# Reshaping a nanobody interface against a DUF4242 protein

The target was a DUF4242 domain-containing protein from the Natrialbaceae, a family of salt-loving archaea. Its site combined a largely nonpolar patch (L15, L19, T23, F24, A26–A28 and G83–P85), an acidic stretch beside it (D14, D16 and E17), and the charged helical residues E41, K77, D80 and R81.

Target sequence, possibly one domain of the protein: MSEPELEDFLILRDLDEPLSGETFEAAAEGSVDAVQDLKDEGVGIRWVKSDVRTQQDGAVVGTVCHFQAEDEDTLYKHADRAGLPVTRIDRHGKTLANE

Starting nanobody: QVQLVESGGGLVQAGGSLRLSCAASGSIPRILKSGWYRQAPGKERELVAAIYHGGDIKYADSVKGRFTISRDNAKNTVYLQMNSLKPEDTAVYYCNFRIAVSDSSFAPSEDYWGKGTPVTVSS

Co-folded model of the target and the binder:
């Protein structure tokens, strides 16, 4: 009853240039810390998963991230703290899959 | 290379005020985060206050309402106004800048630390 309701979002993040997997991982280290910091401040946020988008040679060009959060503004706050780009944020609808 | 210059520490009576400043110089493509940590003898270093690139600010619970962080982006300088100081605020205060390695919108970053400035609050 007293816990904030979280909504599901998909966040598209496009890099301005491709990065090696190692450089991408180094640049992304701030995301985990930013999530925990926001939780410690009482902000409703949860990182569900991220899918990494790559070129044929394995270089990273971006991500599609699934987060649960109170609102979009929370996701922009997270991105600012983590130093992550945000190309667009959409609500996470249903998944269509071949079972 | 990035160099940090801290100032403003010292000895003060309980209830008093101090203002710390820290200026970063050198190659500074983009500052992601700047702020202050402190470490008292026998304790772990703890965050005191931070300000992020977009202006979001975080304070440790123990200093909320007493300390104010601010910055001057043109001078790459971060400030900590410490009011209503208590003996438990006694520590070495370290400025911290997290700086991207390039101007790219997404790049690895490195943390830079000041040498530390002692603050002693006498009862």
């Amino acid at each position: 009853m007293s816990e904030p309701e979280l909504e599901d979002f998909l966040i598209l993040r496009d890099l301005d240039e491709p990065l090696s997997g190692e450089t991408f991982e180094a640049a992304a280290e701030g995301s985990v810390d930013a999530v925990q910091d926001l939780k410690d401040e009482g902000v409703g946020i949860r990182w569900v998963k991220s899918d990494v988008r790559t070129q044929q040679d394995g270089a990273v060009v971006g991500t599609v991230c699934h987060f649960q959060a109170e609102d979009e503004d929370t996701l922009y706050k997270h991105a600012d703290r983590a130093g992550l780009p945000v190309t667009r944020i959409d609500r996470h609808g249903k998944t269509l899959a071949n079972e | 290379q990035v160099q940090l210059v801290e100032s403003g520490g010292g000895l003060v009576q309980a209830g008093g005020s101090l203002r710390l400043s820290c200026a970063a110089s050198g190659s500074i493509p983009r500052i992601l985060k700047s702020g202050w940590y402190r470490q008292a003898p026998g304790k772990e270093r703890e965050l005191v206050a931070a300000i992020y690139h977009g202006g979001d600010i975080k304070y440790a619970d123990s200093v909320k309402g007493r300390f104010t962080i601010s910055r001057d982006n043109a001078k790459n300088t971060v400030y900590l106004q410490m009011n209503s100081l208590k003996p438990e605020d006694t520590a070495v205060y370290y400025c911290n800048f997290r700086i991207a390695v390039s101007d790219s919108s997404f790049a690895p970053s490195e943390d830079y630390w000041g040498k530390g400035t002692p603050v002693t609050v006498s009862s």

All structures and binding effects here came from prediction, and none from a laboratory experiment. Numbering runs sequentially along each chain rather than following an antibody scheme.

At the start, the binder's CDR2 loop faced the charged region. Y52 lay against target R81, the G54 backbone hydrogen-bonded to D80, D56 formed a salt bridge with R81, and K58 paired with D37 and E41. In CDR3, S104 and S105 hydrogen-bonded to target E17 and D16, respectively, while F106 and P108 covered the nonpolar patch.

Each design added substitutions to the running best, initially the starting nanobody, and was compared with it. All substitutions were in the binder.

## Design 1: Y52H + S105G + P108K

This combination was expected to hurt binding badly, and the nanobody could not be placed reliably. Glycine removed the hydroxyl available to target D16, histidine offered R81 a smaller ring, and lysine brought charge to the uncharged T23, A26 and A27. Any of these could have contributed.

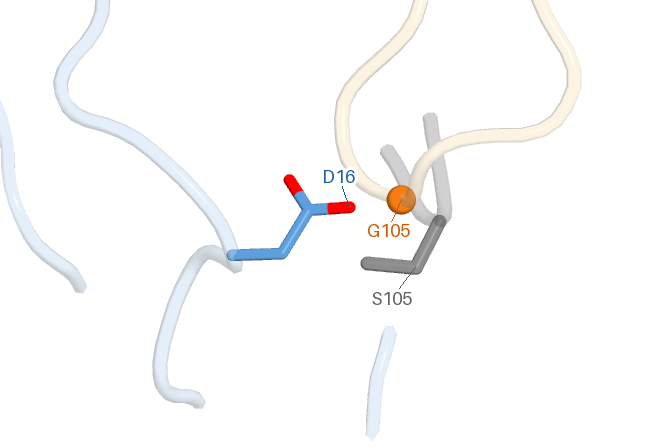
S105G laid onto the earlier pose near target D16, with the old side chain gray, the new one orange and target residues blue. Dashes in these pictures mark polar contacts in a single prediction; the text follows the consensus of the predictions, so the two can differ.

## Design 2: G55V + A107Y

The modelled interaction got much weaker, with no dependable pose. Binder G55 had only grazed target D80, and A107 had only grazed A27. Larger residues may have crowded these spots, or the loop may have needed glycine's flexibility.

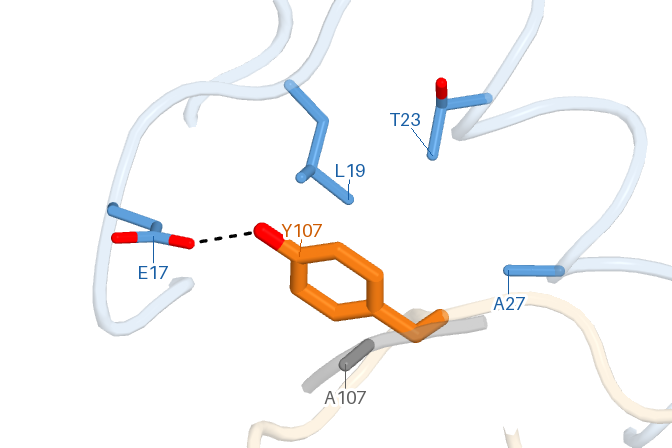
A107Y with target E17, L19, T23 and A27.

## Design 3: Y52F + D56S + F106H

These substitutions were expected to hurt severely and left the binding position uncertain. Besides removing the hydroxyl of Y52, they took away the charge that paired with target R81 and put a polar ring where F106 had met L15, F24 and L84. Both changes were plausible liabilities.

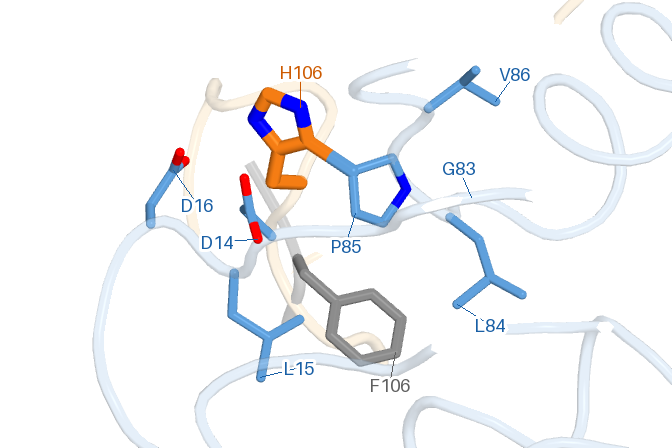
F106H near target L15, L84 and P85.

## Design 4: Y52W + D103G

The modelled interaction got stronger, and this pair became the running best. Tryptophan lay against target R81 as tyrosine had, and binder K58 no longer sat close to that like-charged arginine. A broader ring can suit arginine's flat, charged end. Position 103 made no lasting contact before or after, but glycine might have relaxed CDR3 or eased repulsion from the acidic target, so neither substitution could claim the gain alone.

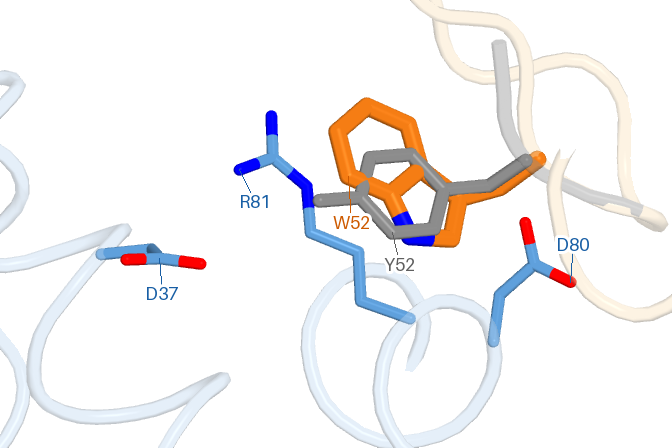
Y52W with target D37, D80 and R81.

## Design 5: W52Y + H53S + G54Y

This trio was expected to hurt. Binder S53 gained a hydrogen bond to target D80, and Y54 leaned on D80 while keeping its backbone bond. However, the ring facing R81 shrank, and distant S104 lost its bond to E17. The added contacts apparently did not make up the difference.

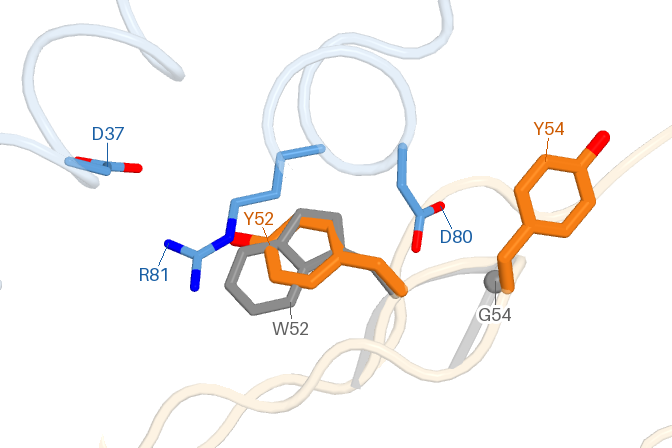
W52Y and G54Y with target D37, D80 and R81.

## Design 6: W52Q + G54N + D56E

Predicted binding fell sharply, and no trustworthy complex emerged. Glutamine removed the ring against target R81, asparagine restricted a backbone that had bonded to D80, and glutamate kept the charge at 56 but lengthened its reach. Their separate effects were unresolved.

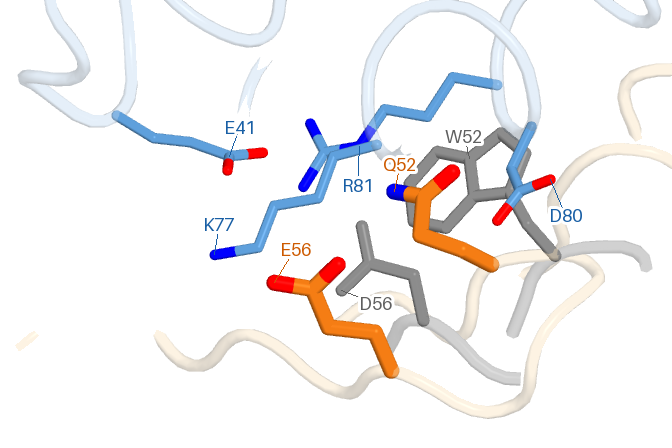
D56E and W52Q with target E41, K77, D80 and R81.

## Design 7: W52N + S105Y + P108W

The modelled interaction weakened greatly, leaving the pose in doubt. Target R81 lost its aromatic partner, while bulky rings replaced the small serine at D16 and the compact proline against T23, A26 and A27. CDR3 may have lacked room for them.

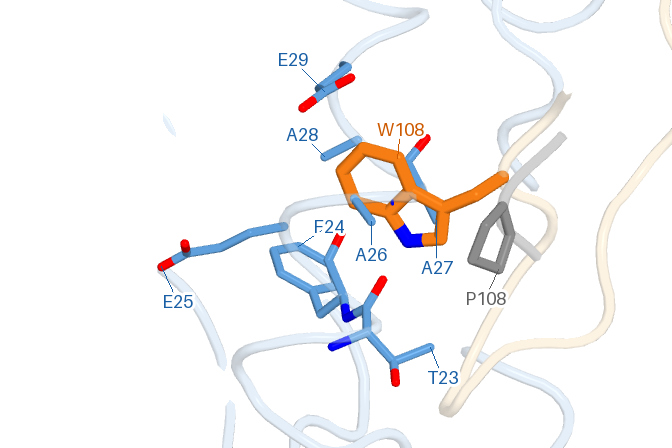
P108W laid onto the earlier pose near target T23, A26 and A27.

## Design 8: D56R + S105T + A107Y

Together these were expected to do great harm, and the nanobody found no convincing position. Arginine reversed the charge facing target K77 and R81, probably exchanging attraction for repulsion. Added bulk beside D16 and A27 could also have mattered.

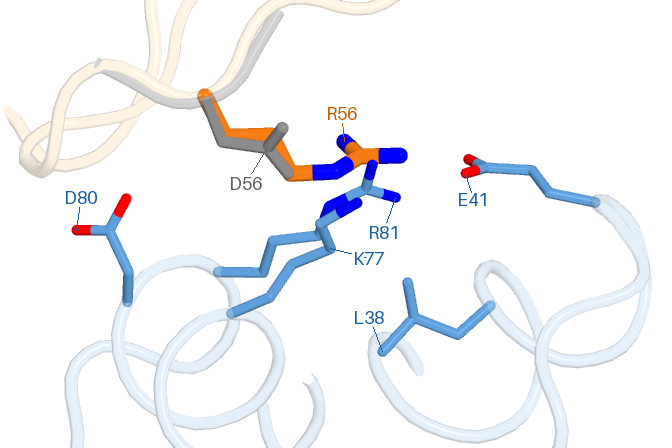
D56R laid onto the earlier pose near target E41, K77, D80 and R81.

## Design 9: G54P + S105D + P108K

The modelled interaction became far weaker. Proline has no backbone NH to donate, and position 54 lost its bond to target D80. D105 touched P85 but faced D16 with a like charge instead of hydrogen bonds, and K108 retained only A26 of proline's partners.

Elsewhere, binder D56 came close to the like-charged D80, S104 lost E17, and F106 traded A28 for R13. A new salt bridge from binder K33 to target D37 evidently did not compensate.

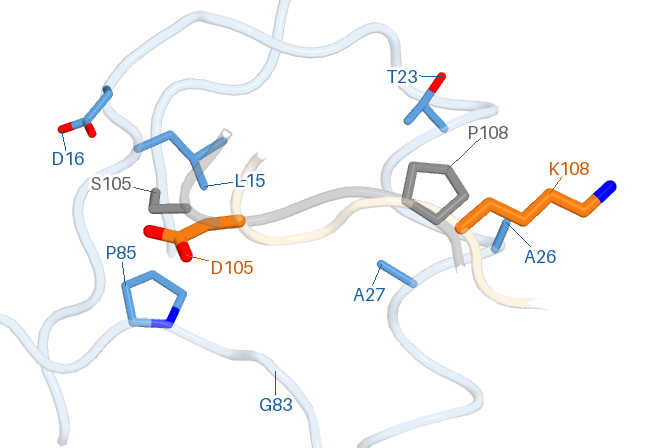
S105D and P108K with target D16, T23, A26, A27 and P85.

## Design 10: W52Y + A107F

This pair was expected to hurt substantially. Y52 still met target R81, F107 reached E17 and L19, and F106 gained a backbone hydrogen bond to G83. Yet binder S104 lost its bond to E17, suggesting that the new ring might have disturbed the loop.

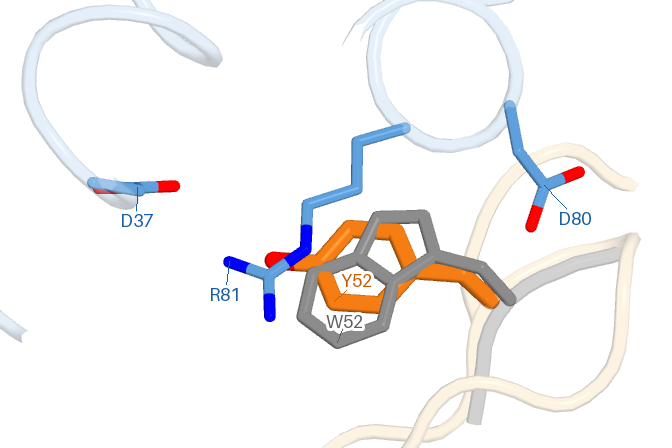
W52Y with target D37, D80 and R81.

## Design 11: R98K + P108L

Here the modelled interaction got weaker. Leucine touched the same target residues as proline (T23, A26 and A27), and neither side chain at 98 held a persistent contact. The contacts did not explain the decline.

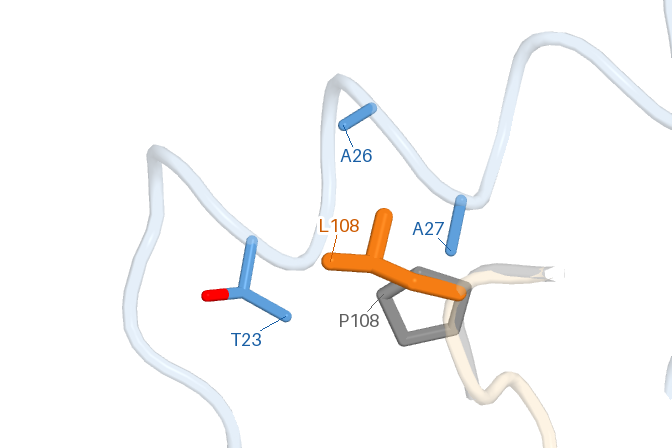
P108L with target T23, A26 and A27.

## Design 12: S104G + P108L

A large loss of binding was predicted, with no reliable placement. Glycine removed the serine that had bonded to target E17. Replacing both serine and proline with more flexible residues may also have left CDR3 too loose.

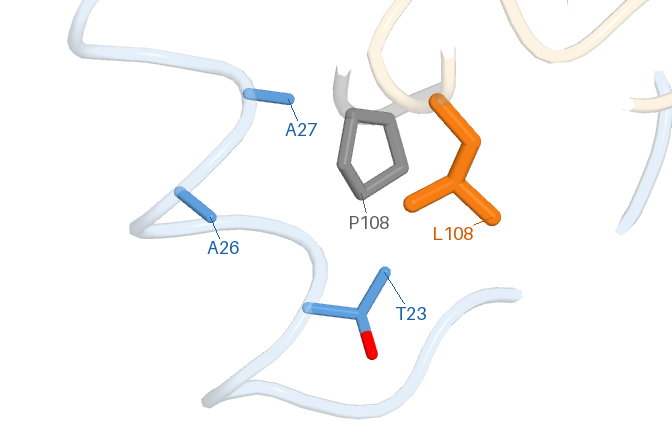
P108L beside target T23, A26 and A27.

## Design 13: W52F + F106Y

These aromatic swaps were expected to hurt, although both positions kept their partners. F52 offered target R81 less surface, and Y106 carried a hydroxyl in among L15, L19, F24 and L84. Burying a polar group without a partner is generally costly, though either swap could have been responsible.

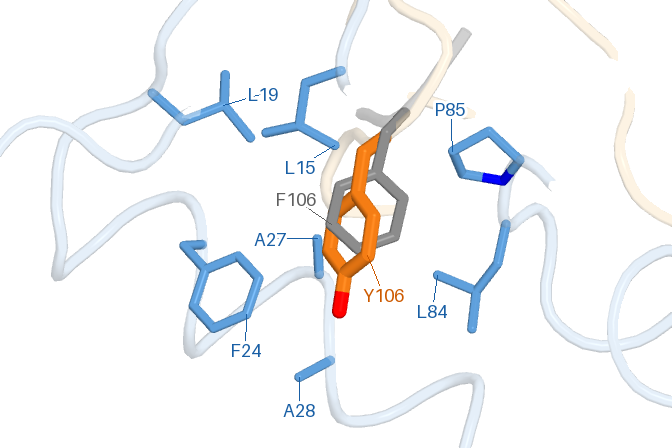
F106Y among target L15, L19, F24, A27, A28, L84 and P85.

## Design 14: W52Y + H53L

The modelled interaction weakened. Leucine, like histidine, only brushed target D80. Tyrosine stayed against R81, but binder K58 again approached that positive charge, as it had before Y52W + D103G. This hinted at an advantage for tryptophan without isolating it.

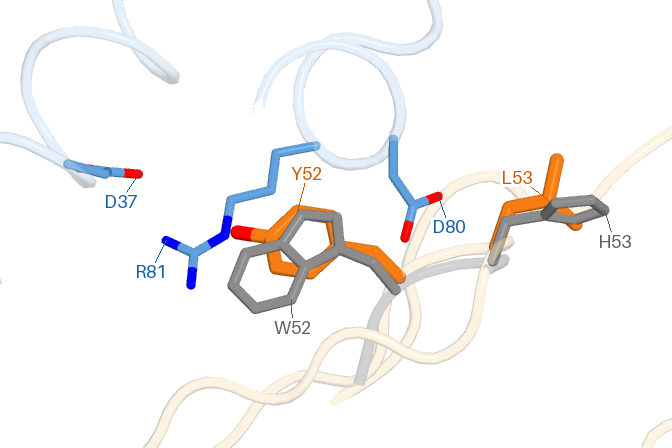
W52Y and H53L with target D37, D80 and R81.

## Design 15: H53Q + V101S + F106L

This set was expected to help greatly and became the running best. L106 kept target L15, L19, F24, A27 and L84 but gave up A28 and P85, and binder P108 lost A26. Q53 still only skimmed D80, and position 101 remained without a lasting contact.

The new contacts appeared in CDR2, where W52 now rested on target D80 and the backbones of G55 and D56 hydrogen-bonded to it. A smaller residue at 106 may have let the nanobody settle differently, but the other substitutions could equally have reshaped the loops.

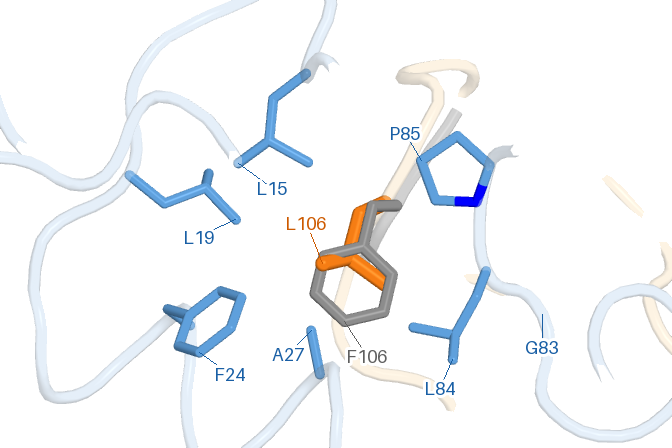
F106L among target L15, L19, F24, A27, L84 and P85.

## Design 16: G54L + D56E + P108L

The modelled interaction got stronger, making this the running best. L54 kept the backbone bond to target D80 and added side-chain contact with it. E56 lost the salt bridge to K77 but kept the one to R81 and its backbone bond to D80, and it lay along all three residues. L108 regained A26, while S104 sat less snugly against E17.

Broader coverage may explain the gain. D56E and P108L had both appeared in weaker designs, so their value may have depended on the surrounding residues.

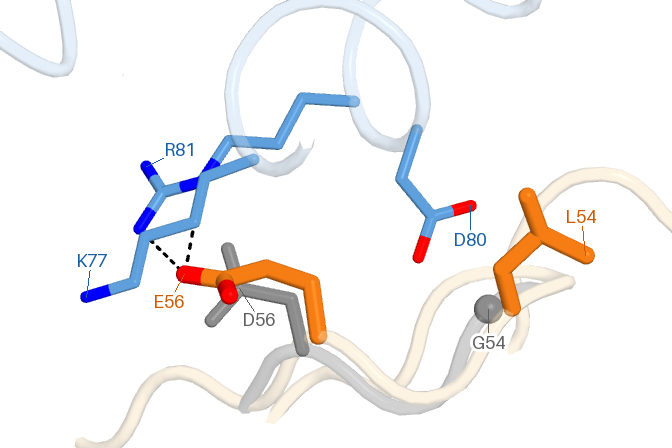
D56E and G54L with target K77, D80 and R81.

## Design 17: Q53L + E56D + L106Y

These changes were expected to hurt badly, and the pose became unreliable. They replaced Q53, whose backbone by now bonded to target D80, shortened the acid reaching R81, and put a larger, more polar residue into the nonpolar patch. No single cause could be separated out.

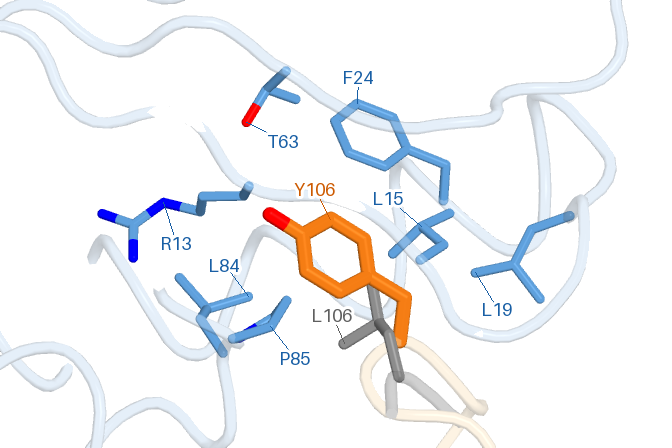
L106Y near target L15, L19, F24, L84 and P85.

## Design 18: E56L + S104E + L106P

The modelled interaction got far weaker, without a credible binding position. Leucine could not form the salt bridge to target R81, glutamate put a negative charge where serine had bonded to E17, and proline offered less reach toward L15, L19 and F24.

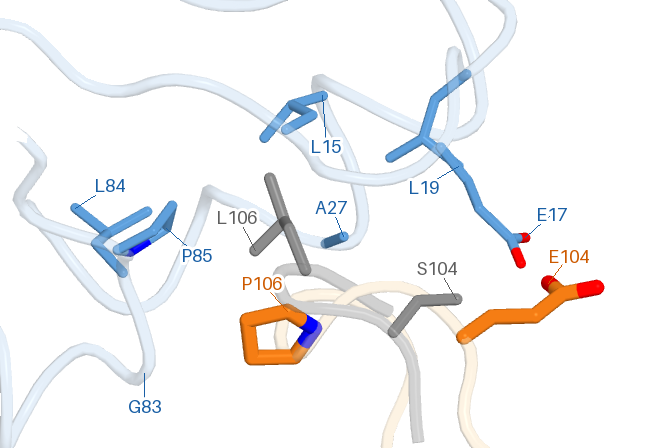
L106P and S104E laid onto the earlier pose near target L15, E17, L19 and L84.

## The resulting nanobody

Design 16 was the overall best, carrying Y52W + H53Q + G54L + D56E + V101S + D103G + F106L + P108L. Its interface was confidently modelled, and it was predicted to bind far better than the start.

Final sequence: QVQLVESGGGLVQAGGSLRLSCAASGSIPRILKSGWYRQAPGKERELVAAIWQLGEIKYADSVKGRFTISRDNAKNTVYLQMNSLKPEDTAVYYCNFRIASSGSSLALSEDYWGKGTPVTVSS

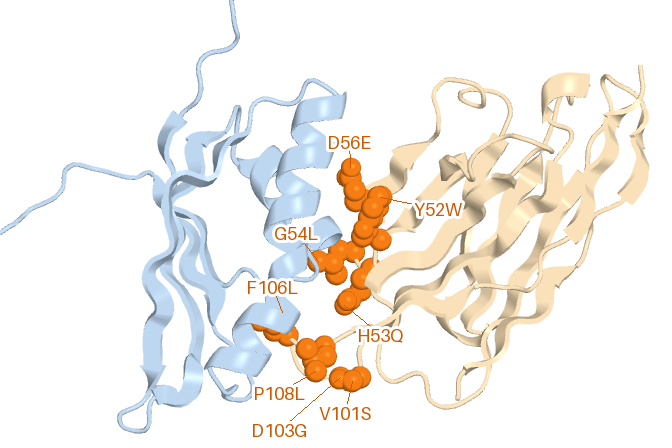
The final complex, with the target pale blue, the binder pale orange and side chains that differ from the start as orange spheres.

## What this target wants from a binder

In CDR2, the predictions favored tryptophan at 52 against target R81, an acid at 56 to pair with that arginine, and backbone hydrogen bonds from positions 53–56 to D80. Binder K58 supplied a salt bridge to E41, although it ended up near R81 again.

In CDR3, they favored small hydroxyl side chains at 104 and 105 for target E17 and D16. The nonpolar patch suited a hydrophobic residue at 106, ultimately leucine, with proline or, in the final context, leucine at 108.

The predictions disfavored designs with acids facing D16 or E17, no acid at 56, proline at 54, polar rings at 106, aromatic bulk at 107, or lysine or tryptophan at 108. Because substitutions always came in groups, these preferences were inferences from combinations. Extra contacts alone did not ensure stronger predicted binding, and the best-rated design engaged the charged helix and the nonpolar patch while keeping its bonds to the acidic loop.